# Side-chain swaps in an antibody Fv directed at ribosome-binding factor A

The target is ribosome-binding factor A from Helicobacter pylori, a protein that assists maturation of the small ribosomal subunit. The site spans two helical stretches and nearby loops, where hydrophobic side chains lie among polar and charged ones.

Target sequence: MNAHKERLESNLLELLQEALASLNDGELNSLSVTKVECSKGKHHAYVFVLSSDHKILSKLKKAEGLIRQFVLQASGWFKCPKLSFVLDNSLEKQLRLDAIFNEIAKGKGND

Starting Fv: VH: QVQLLQSGAELVRPGSSVKISCKASGYTLTNYYLHWVKQRPGQGLEWIGQIYPGSGKAHYNGNFRDKATLTADKSSSTAYMHLSSLTSEDSAVYFCARLTVTKGKAAYWGQGTLVTVSA VL: DIQMTQSPASLSVSVGETVTITCRASENIDDELIWYQQKQGKSPQLLVYAADKLADGVPSRFSGSGSGTQYSLKINSLQSEDFGSYYCQHHLFEDYTFGAGTKLEIK

Here is the predicted structure of the unmutated complex.
């Protein structure tokens, strides 16, 4: 199951990245998909996008139909999972850690 | 009208390589997965792999990971399969196919390319 | 990988008979199953998709059924043009595995 699930998730990630790139919306067509987590085969997927702007979630939800149609057309699948878009804040966490380390380095005498 | 036109039959020696082409017309090659399928004489169908020509990313059946390489050229609307280190086991008809199956639509198959590996 | 076990491997029947071909998957494939017909020297042609939906132009004497791990293709009142080979294929998890095929021959 894990190898099959990982293959589906990898292929869906690629298709979603292309689907977003095909949109006419400049905020959506520049998003990076960082992770896809499928549940129960093709019934549902969490789609992680690299952003800190919660406003893009509502735009993605409104575009879900077009995104899913792109996936169906490109893949030939009989169904596309329902998509729940989630912000990936790993970049924000990395930047926060870098800022903390920079402050520690400054306090220790600017190595 | 969607068509997949493959290159002609190949007669090759063991140990050599071959590159089969699949030219797409009637649709935009970069928007759909393209699949490759092997059929040895008198045998069944065996899935080789798929490519998404829009990204160039390919996935392979494990049995073919060291045998086949899939590529695509969007400017010529042509996909390719390269087969390496040929043996008699590679003698077969090879199909390209768009296996996009949606309600009311048919799958599209190329006409097949016969590869014969002979000493 | 998901294995597909197709049976029978061959079948010798007469025109007018009813034929059933089966395909079993090693795991639940959630109706992601396709049936193809291939006549000698030709490319495969789509018969059934999503386990039970007929492709456009396919005669109603063909029907697909099943769910989970067990699927069937039925041909009612066999016609002379129905002889050839039949293959199942699943599309679940991007695996695209074919069954071994069933050769349908005239008796």
């Amino acid at each position: 199951m894990n190898a099959h699930k990982e293959r589906l998730e990898s292929n869906l990630l690629e298709l979603l990245q292309e689907a977003l790139a095909s949109l006419n919306d400049g905020e959506l067509n520049s998003l990076s998909v960082t992770k896809v987590e499928c549940s129960k085969g093709k019934h549902h997927a969490y789609v992680f996008v690299l952003s800190s702007d919660h406003k893009i979630l509502s735009k993605l939800k409104k575009a879900e139909g077009l995104i899913r149609q792109f996936v169906l057309q490109a893949s030939g699948w009989f169904k596309c999972p329902k998509l729940s878009f989630v912000l990936d804040n790993s970049l924000e966490k990395q930047l926060r850690l870098d800022a903390i380390f920079n402050e520690i380095a400054k306090g220790k005498g600017n190595d | 009208q969607v068509q997949l036109l493959q290159s002609g039959a190949e007669l090759v020696r063991p140990g050599s390589s071959v590159k089969i082409s699949c030219k797409a017309s009637g649709y935009t090659l970069t928007n759909y997965y393209l699949h490759w399928v092997k059929q040895r004489p008198g045998q069944g169908l065996e899935w080789i792999g798929q490519i998404y020509p829009g990204s160039g990313k390919a996935h392979y059946n494990g049995n073919f990971r060291d045998k086949a390489t899939l590529t695509a050229d969007k400017s010529s609307s042509t996909a390719y399969m390269h087969l390496s280190s040929l043996t008699s086991e590679d003698s077969a008809v090879y199909f390209c196919a768009r296996l996009t199956v949606t309600k009311g639509k048919a799958a599209y198959w190329g006409q097949g390319t016969l590869v014969t590996v002979s000493a | 990988d998901i294995q597909m076990t197709q049976s029978p491997a061959s079948l010798s029947v007469s025109v007018g008979e009813t034929v059933t071909i089966t395909c079993r998957a090693s795991e639940n494939i959630d109706d992601e199953l396709i049936w193809y017909q291939q006549k000698q020297g030709k490319s495969p042609q789509l018969l059934v998709y999503a386990a039970d939906k007929l492709a456009d132009g396919v005669p109603s004497r063909f029907s697909g059924s099943g769910s989970g791990t067990q699927y069937s293709l039925k041909i009612n009142s066999l016609q002379s043009e129905d002889f050839g080979s039949y293959y199942c294929q699943h599309h679940l998890f991007e695996d695209y595995t074919f069954g071994a095929g069933t050769k349908l021959e005239i008796k």

All structures and changes in binding described here come from computation, not experiment. Residues are numbered sequentially along each chain. Each variant is built on and compared with the template, the best design up to that point.

In the starting model, the light chain surrounds target Phe78, forms salt bridges with target Lys42 and Lys79, and reaches target Trp77 and the first helix from His4 to Asn11. The heavy chain follows that helix to Glu18 and also covers target Gln73 to Gly76.

## Heavy-chain Thr102→Ile

Predicted engagement of the target is essentially unchanged in the Thr102→Ile variant. In CDR-H3, the threonine grazes target Leu72, and the isoleucine grazes target Gln73. The position seems too peripheral for added hydrophobicity to matter, and the template stands.

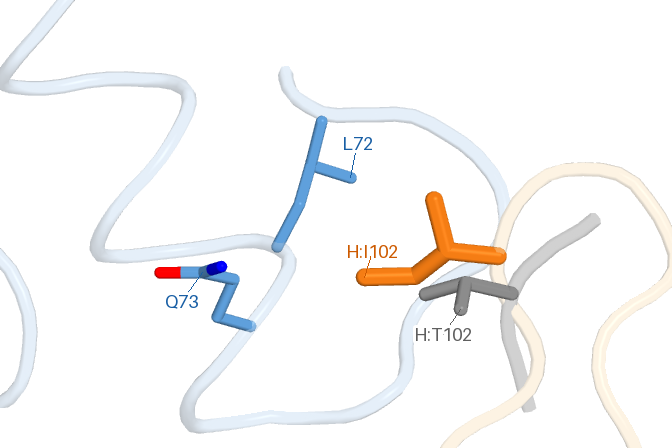
Heavy-chain Thr102→Ile, with the old side chain in gray, the new one in orange, and target Leu72 and Gln73 in blue. The close-ups each come from a single predicted structure, whose polar contacts are dashed; the description keeps to bonds found in a majority of the models.

## Heavy-chain Val101→Ile

With Val101→Ile in CDR-H3, computed affinity is maintained. Both side chains rest against target Phe78, so the extra carbon appears to add little. Light-chain Leu92 gains packing against target Trp77 without evident benefit, and the swap is not kept.

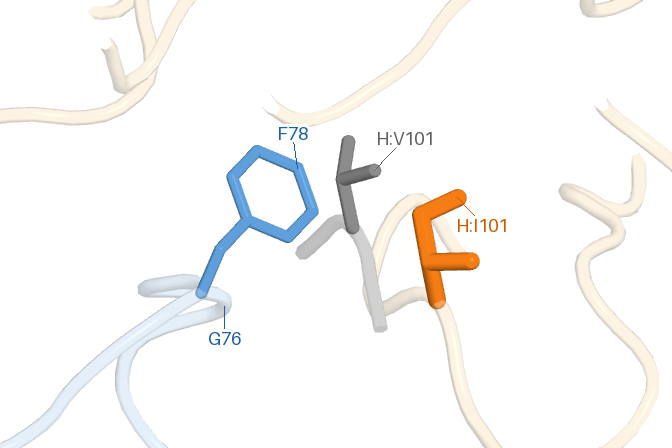
Heavy-chain Val101→Ile beside target Gly76 and Phe78.

## Light-chain Asp30→Arg

If Asp30→Arg were made, binding would be expected to suffer. The CDR-L1 aspartate forms a salt bridge with target Lys79, whereas the arginine variant cannot be placed reliably on the target. Charge reversal plausibly turns attraction into repulsion. The aspartate stays.

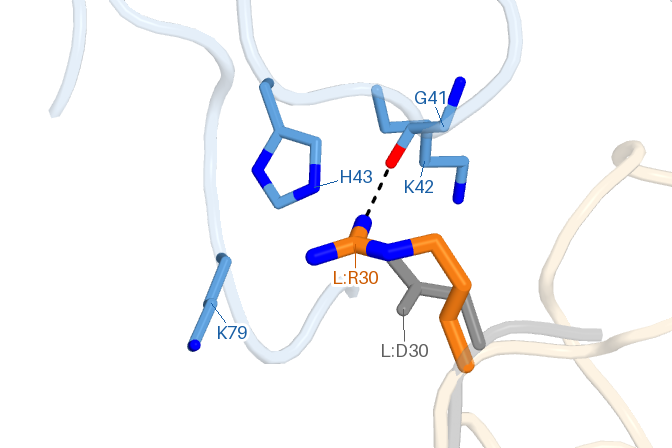
Light-chain Asp30→Arg with target Gly41, Lys42, His43 and Lys79.

## Light-chain Leu33→Phe

Modelled engagement by the Leu33→Phe variant persists at about the same level. This CDR-L1 leucine only brushes target Phe78, and phenylalanine finds no consistent partner. Although heavy-chain Tyr52 now meets target Leu15, the added ring seems to offer nothing directly, and it is not adopted.

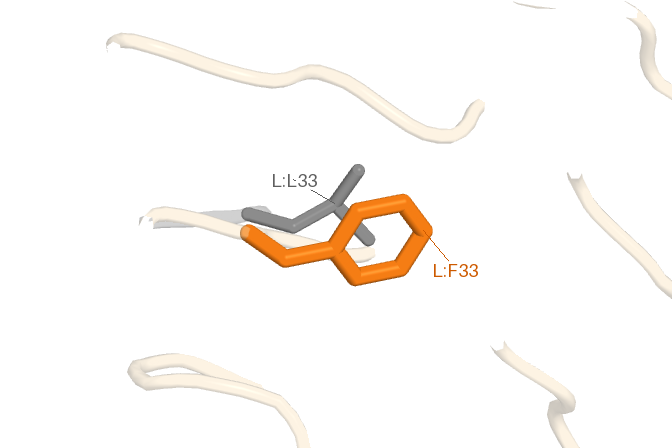
Light-chain Leu33→Phe, with no target residue near enough to draw.

## Light-chain Asp95→Tyr

With Asp95→Tyr in CDR-L3, predicted affinity worsens. The aspartate makes only glancing contact with target His4, and the tyrosine variant yields no dependable model of the complex. So slight a contact does not explain the loss. The swap is dropped.

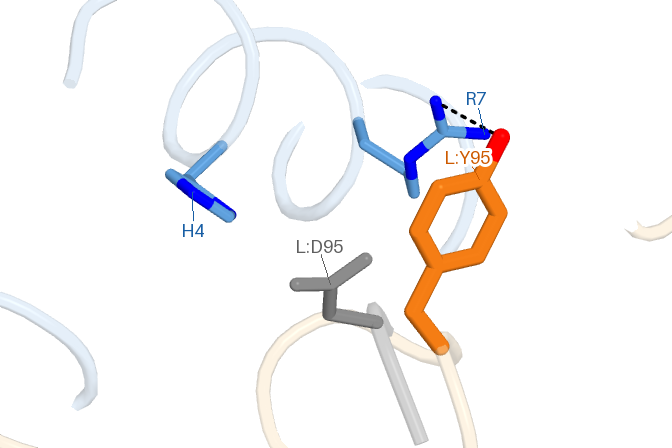
Light-chain Asp95→Tyr near target His4 and Arg7.

## Light-chain Asp31→Gln

Making Asp31→Gln is expected to leave binding much as it is. Either side chain at this CDR-L1 position merely skims target Phe78, which suggests that the charge matters little in this template. Light-chain His91 picks up packing against the same ring, but the template is unchanged.

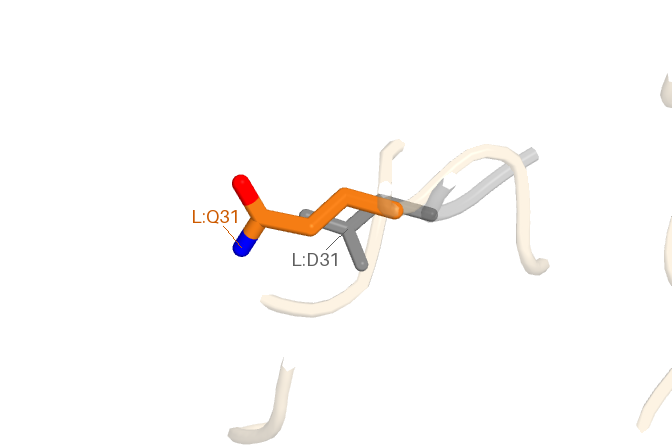
Light-chain Asp31→Gln, with no target residue within drawing range.

## Light-chain Glu94→Phe

Predicted engagement strengthens in the Glu94→Phe variant. The CDR-L3 glutamate lies against target Arg7, Asn11 and Trp77, hydrogen-bonding to the latter two. Phenylalanine instead settles farther along the helix, on target Asn11, Glu14 and Leu15. New hydrogen bonds join heavy-chain Ser55 to target Glu18 and heavy-chain His59 to target Glu14, and a backbone hydrogen bond links light-chain His91 and target Trp77.

The ring probably helps by covering the target leucine while removing a negative charge near an acidic stretch. This variant becomes the template.

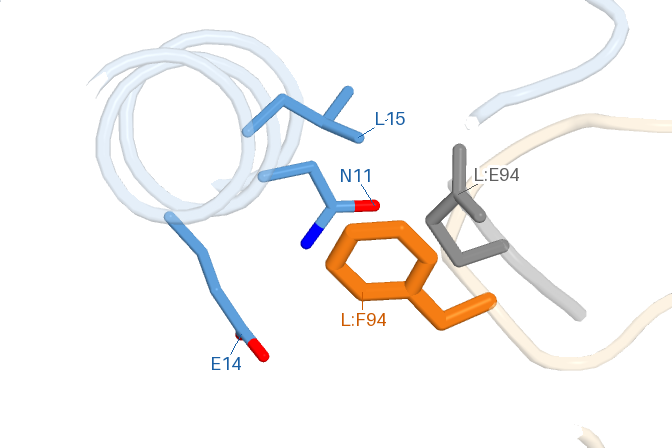
Light-chain Glu94→Phe with target Asn11, Glu14 and Leu15, the old binder superimposed on the new pose.

## Heavy-chain Lys57→Ser

With Lys57→Ser in CDR-H2, computed affinity holds about steady. Lysine leans against target Glu14, while serine hydrogen-bonds to it. One interaction appears to compensate for the other in this setting, and the template keeps its lysine.

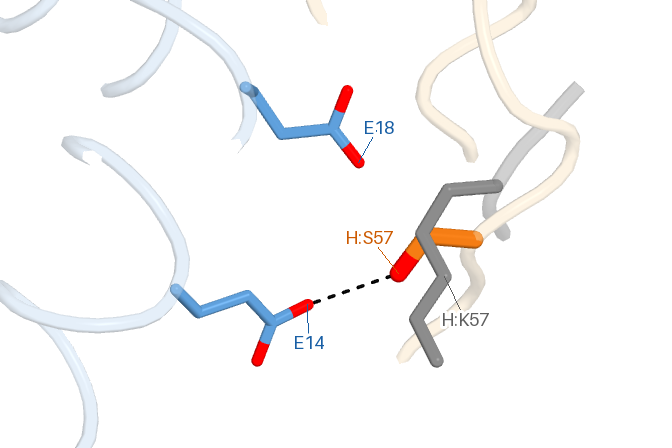
Heavy-chain Lys57→Ser beside target Glu14 and Glu18.

## Heavy-chain Tyr32→Leu

If Tyr32→Leu were made, predicted binding would be largely untouched. Both CDR-H1 side chains sit against target Gln73, and light-chain Phe93 gains contact with target Asn11. An aliphatic group seems sufficient here but brings no advantage, so tyrosine remains.

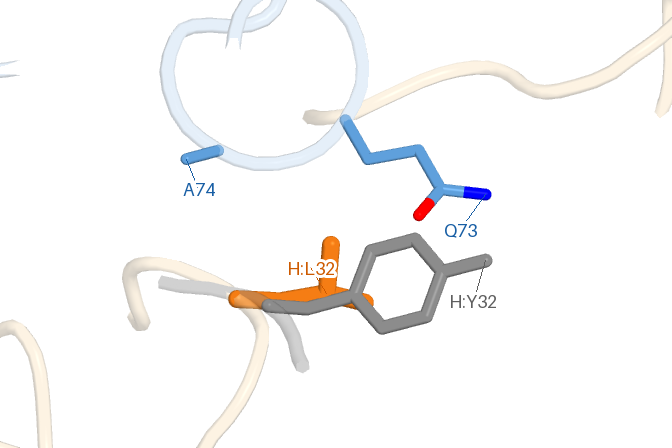
Heavy-chain Tyr32→Leu beside target Gln73 and Ala74.

## Light-chain Leu92→Ser

Modelled engagement intensifies in the Leu92→Ser variant. The CDR-L3 leucine has only marginal contact with target His4, Leu8 and Trp77, and serine retains just the last of these. The larger changes occur elsewhere. Heavy-chain Tyr33 gains packing against target Leu15 and a backbone-to-backbone hydrogen bond with target Ala74, while heavy-chain Thr100 bonds to the backbone of target Gly76. In exchange, heavy-chain Val101 leaves target Phe78, and light-chain His91 loses its bond with target Trp77.

Trimming a bulky, little-used side chain may let the heavy chain seat more closely. The swap is carried forward alongside light-chain Phe94.

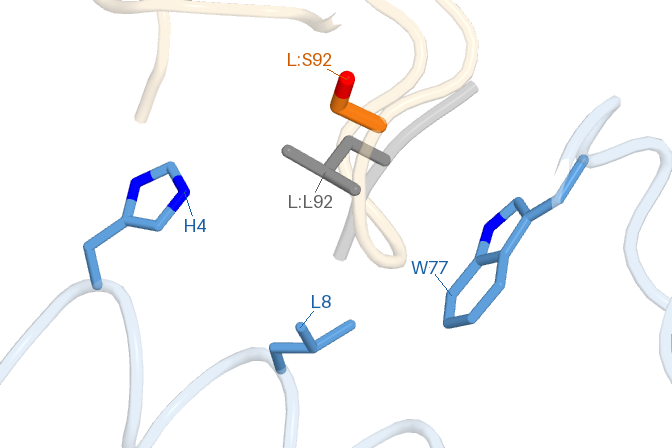
Light-chain Leu92→Ser with target His4, Leu8 and Trp77.

## Light-chain Phe93→Trp

With Phe93→Trp in CDR-L3, predicted affinity falls sharply. Phenylalanine nestles among target His4, Arg7 and Leu8 and makes a backbone hydrogen bond with target Trp77. Tryptophan relocates to target Asn11, Leu15, Ala74 and Ser75, with a backbone hydrogen bond to that asparagine. Heavy-chain Tyr52 loses target Glu18, and heavy-chain Thr100 loses its hold on target Gly76.

Gains elsewhere, including a salt bridge from heavy-chain Lys57 to target Glu14, do not compensate. The larger ring probably fits the original niche poorly and shifts the interface. Phenylalanine is retained.

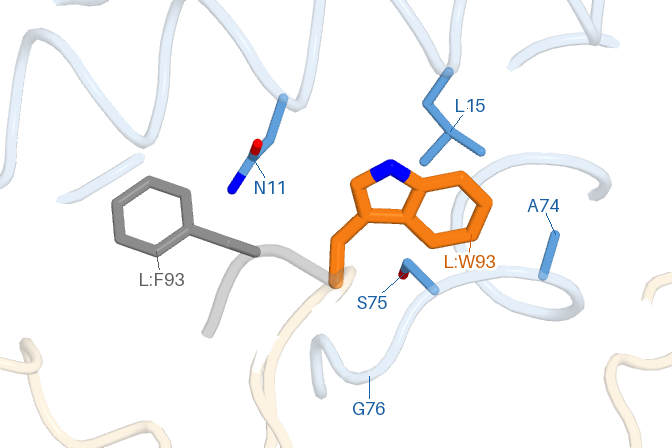
Light-chain Phe93→Trp with target Asn11, Leu15, Ala74, Ser75 and Gly76, the old binder superimposed on the new pose.

## Light-chain Phe94→Arg

Making Phe94→Arg is expected to compromise binding. In the template, phenylalanine covers target Asn11, Glu14, Leu15 and Trp77 and has a backbone hydrogen bond with the asparagine. Of these, arginine keeps only the leucine, adding a salt bridge with target Glu18. Despite some new packing elsewhere, heavy-chain Tyr33 loses target Leu15 and its bond with target Ala74, and heavy-chain Tyr52 loses target Glu18. The ion pair seems a poor exchange for broad aromatic packing, and it is not kept.

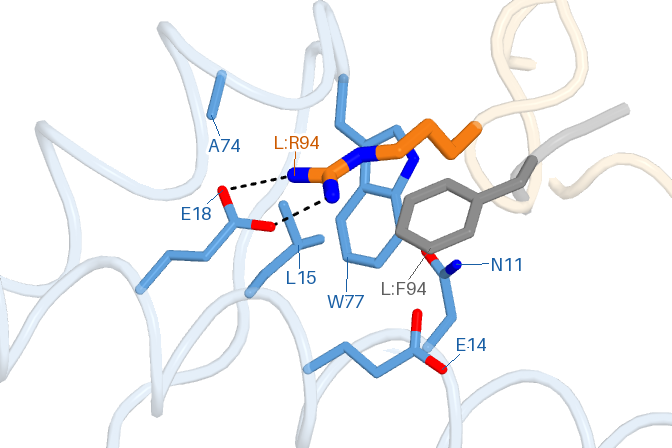
Light-chain Phe94→Arg among target Asn11, Glu14, Leu15, Glu18, Ala74 and Trp77.

## Heavy-chain Tyr33→Phe

Predicted engagement increases in the Tyr33→Phe variant. Removing the hydroxyl from this CDR-H1 residue sacrifices a hydrogen bond to target Glu18. The residue still contacts target Leu15 and Ala74, keeps its backbone bond with the alanine, and now also meets target Ser75. A plain ring may suit this largely nonpolar patch because a hydroxyl must shed water to enter an interface, a cost its hydrogen bond does not always repay. The swap joins the template.

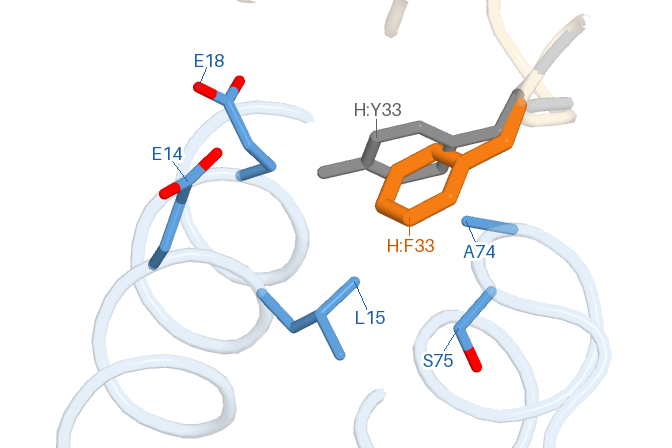
Heavy-chain Tyr33→Phe with target Glu14, Leu15, Glu18, Ala74 and Ser75.

## Heavy-chain Lys57→Ser, revisited

With Lys57→Ser on a template now also carrying light-chain Ser92 and heavy-chain Phe33, computed affinity worsens greatly. Lysine still rests on target Glu14, but the serine variant has no trustworthy placement, so contacts cannot reveal the cause. Because the same swap is neutral on the earlier template, its effect seems to depend on the surrounding design. Lysine stays.

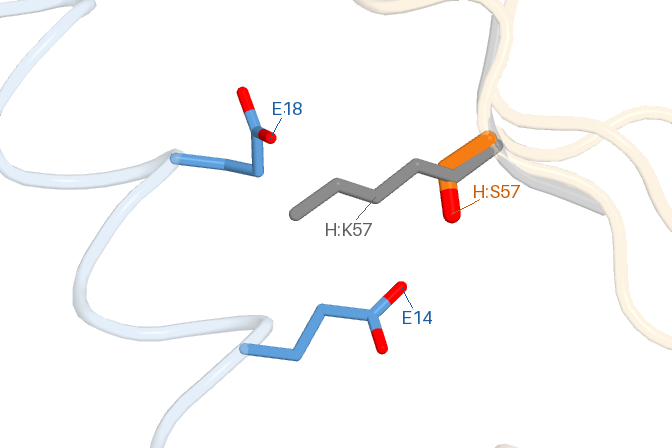
Heavy-chain Lys57→Ser with target Glu14 and Glu18, the variant superimposed on the template's pose.

## Heavy-chain Tyr32→Leu, revisited

If Tyr32→Leu were made on this template, predicted binding would be severely compromised. Leucine again preserves the contact with target Gln73. However, heavy-chain Thr100 loses its hydrogen bond to the backbone of target Gly76, and light-chain Asp30 loses its backbone hydrogen bond with target Lys79. The tyrosine, replaceable earlier, may now help align the Fv along this loop, and it is retained.

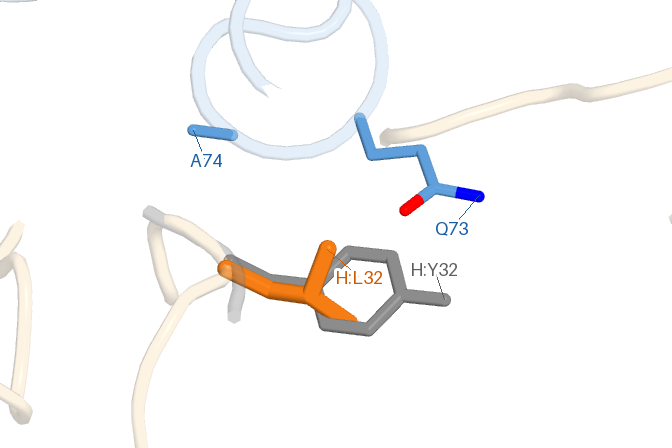
Heavy-chain Tyr32→Leu next to target Gln73 and Ala74.

## Heavy-chain Thr100→Ile

Modelled engagement drops steeply in the Thr100→Ile variant. The CDR-H3 threonine fits against target Gln73 and Gly76 and hydrogen-bonds to the backbone of both. No reliable arrangement emerges for the variant. Isoleucine is similarly branched but larger and without a hydroxyl, so it probably leaves those backbone groups unsatisfied. The swap is rejected.

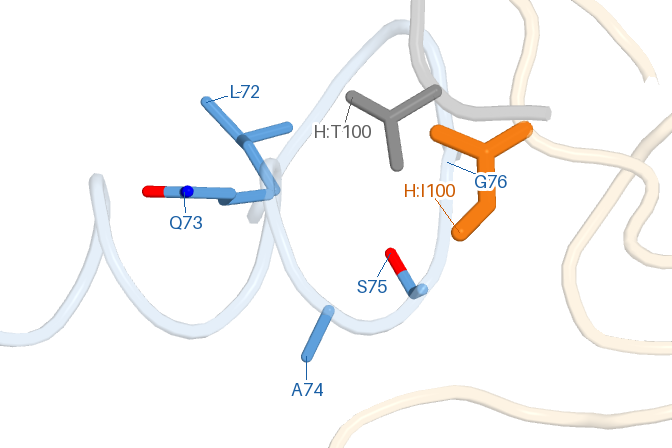
Heavy-chain Thr100→Ile alongside target Leu72 to Gly76.

## Light-chain Phe94→Glu

With Phe94→Glu, which restores the starting residue, predicted affinity is far lower. The swap removes the ring that spans target Asn11, Glu14, Leu15 and Trp77, and the variant's position on the target is uncertain. Together with the other swaps at this position, this suggests a preference for an aromatic surface over either charge. The template stands.

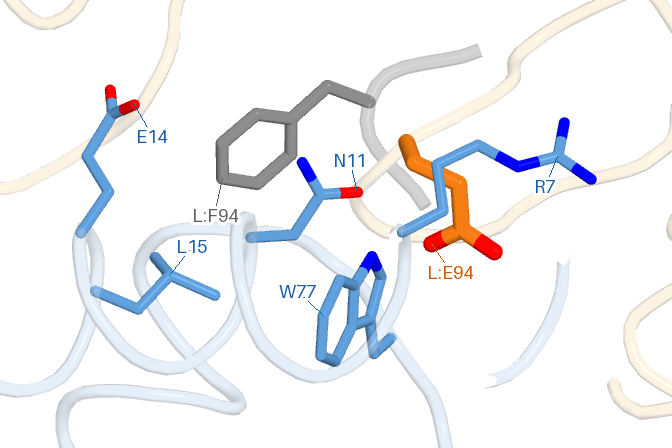
Light-chain Phe94→Glu with target Arg7, Asn11, Glu14, Leu15 and Trp77, the variant superimposed on the template's pose.

## Heavy-chain Tyr33→Phe with light-chain Leu92→Ser and Glu94→Phe

The best design combines these three swaps. It is predicted to bind far better than the starting Fv, although its interface is modelled with only moderate confidence.

Final Fv: VH: QVQLLQSGAELVRPGSSVKISCKASGYTLTNYFLHWVKQRPGQGLEWIGQIYPGSGKAHYNGNFRDKATLTADKSSSTAYMHLSSLTSEDSAVYFCARLTVTKGKAAYWGQGTLVTVSA VL: DIQMTQSPASLSVSVGETVTITCRASENIDDELIWYQQKQGKSPQLLVYAADKLADGVPSRFSGSGSGTQYSLKINSLQSEDFGSYYCQHHSFFDYTFGAGTKLEIK

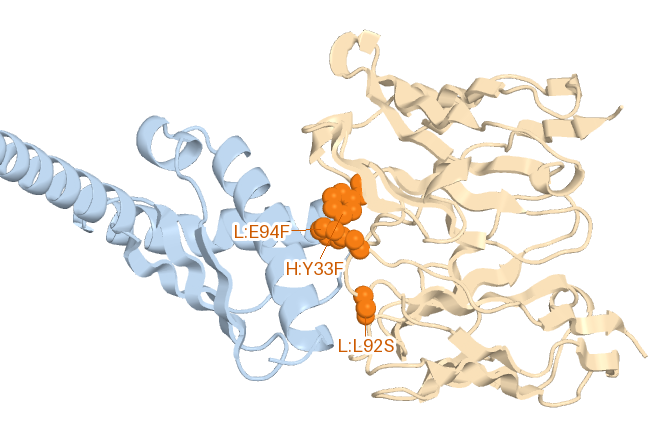
The final complex, with the target in pale blue, the binder in pale orange, and side chains that differ from the start as orange spheres.

## What the target asks of a binder

The predictions favor plain aromatic rings along the target's first helix: light-chain Phe93 against target His4, Arg7 and Leu8, and both light-chain Phe94 and heavy-chain Phe33 against target Leu15. They also favor a small residue, serine, at light-chain position 92, apparently for its indirect effects.

Polar groups appear most useful where they have specific partners. Heavy-chain Thr100 bonds to the backbone of target Gln73 and Gly76, light-chain Asp30 pairs with target Lys79, and light-chain Glu32, which is never varied, pairs with target Lys42. Light-chain Ile34, Tyr49, Ala50 and His91, likewise untested, enclose target Phe78.

The predictions disfavor light-chain Arg30, Trp93, Arg94, Glu94 and Tyr95, as well as heavy-chain Ile100. Extra hydrophobic bulk at heavy-chain positions 101 and 102 or light-chain position 33 brings no evident gain. Finally, they favor keeping heavy-chain Tyr32 and Lys57, where swaps tolerated in one template become costly in a later one.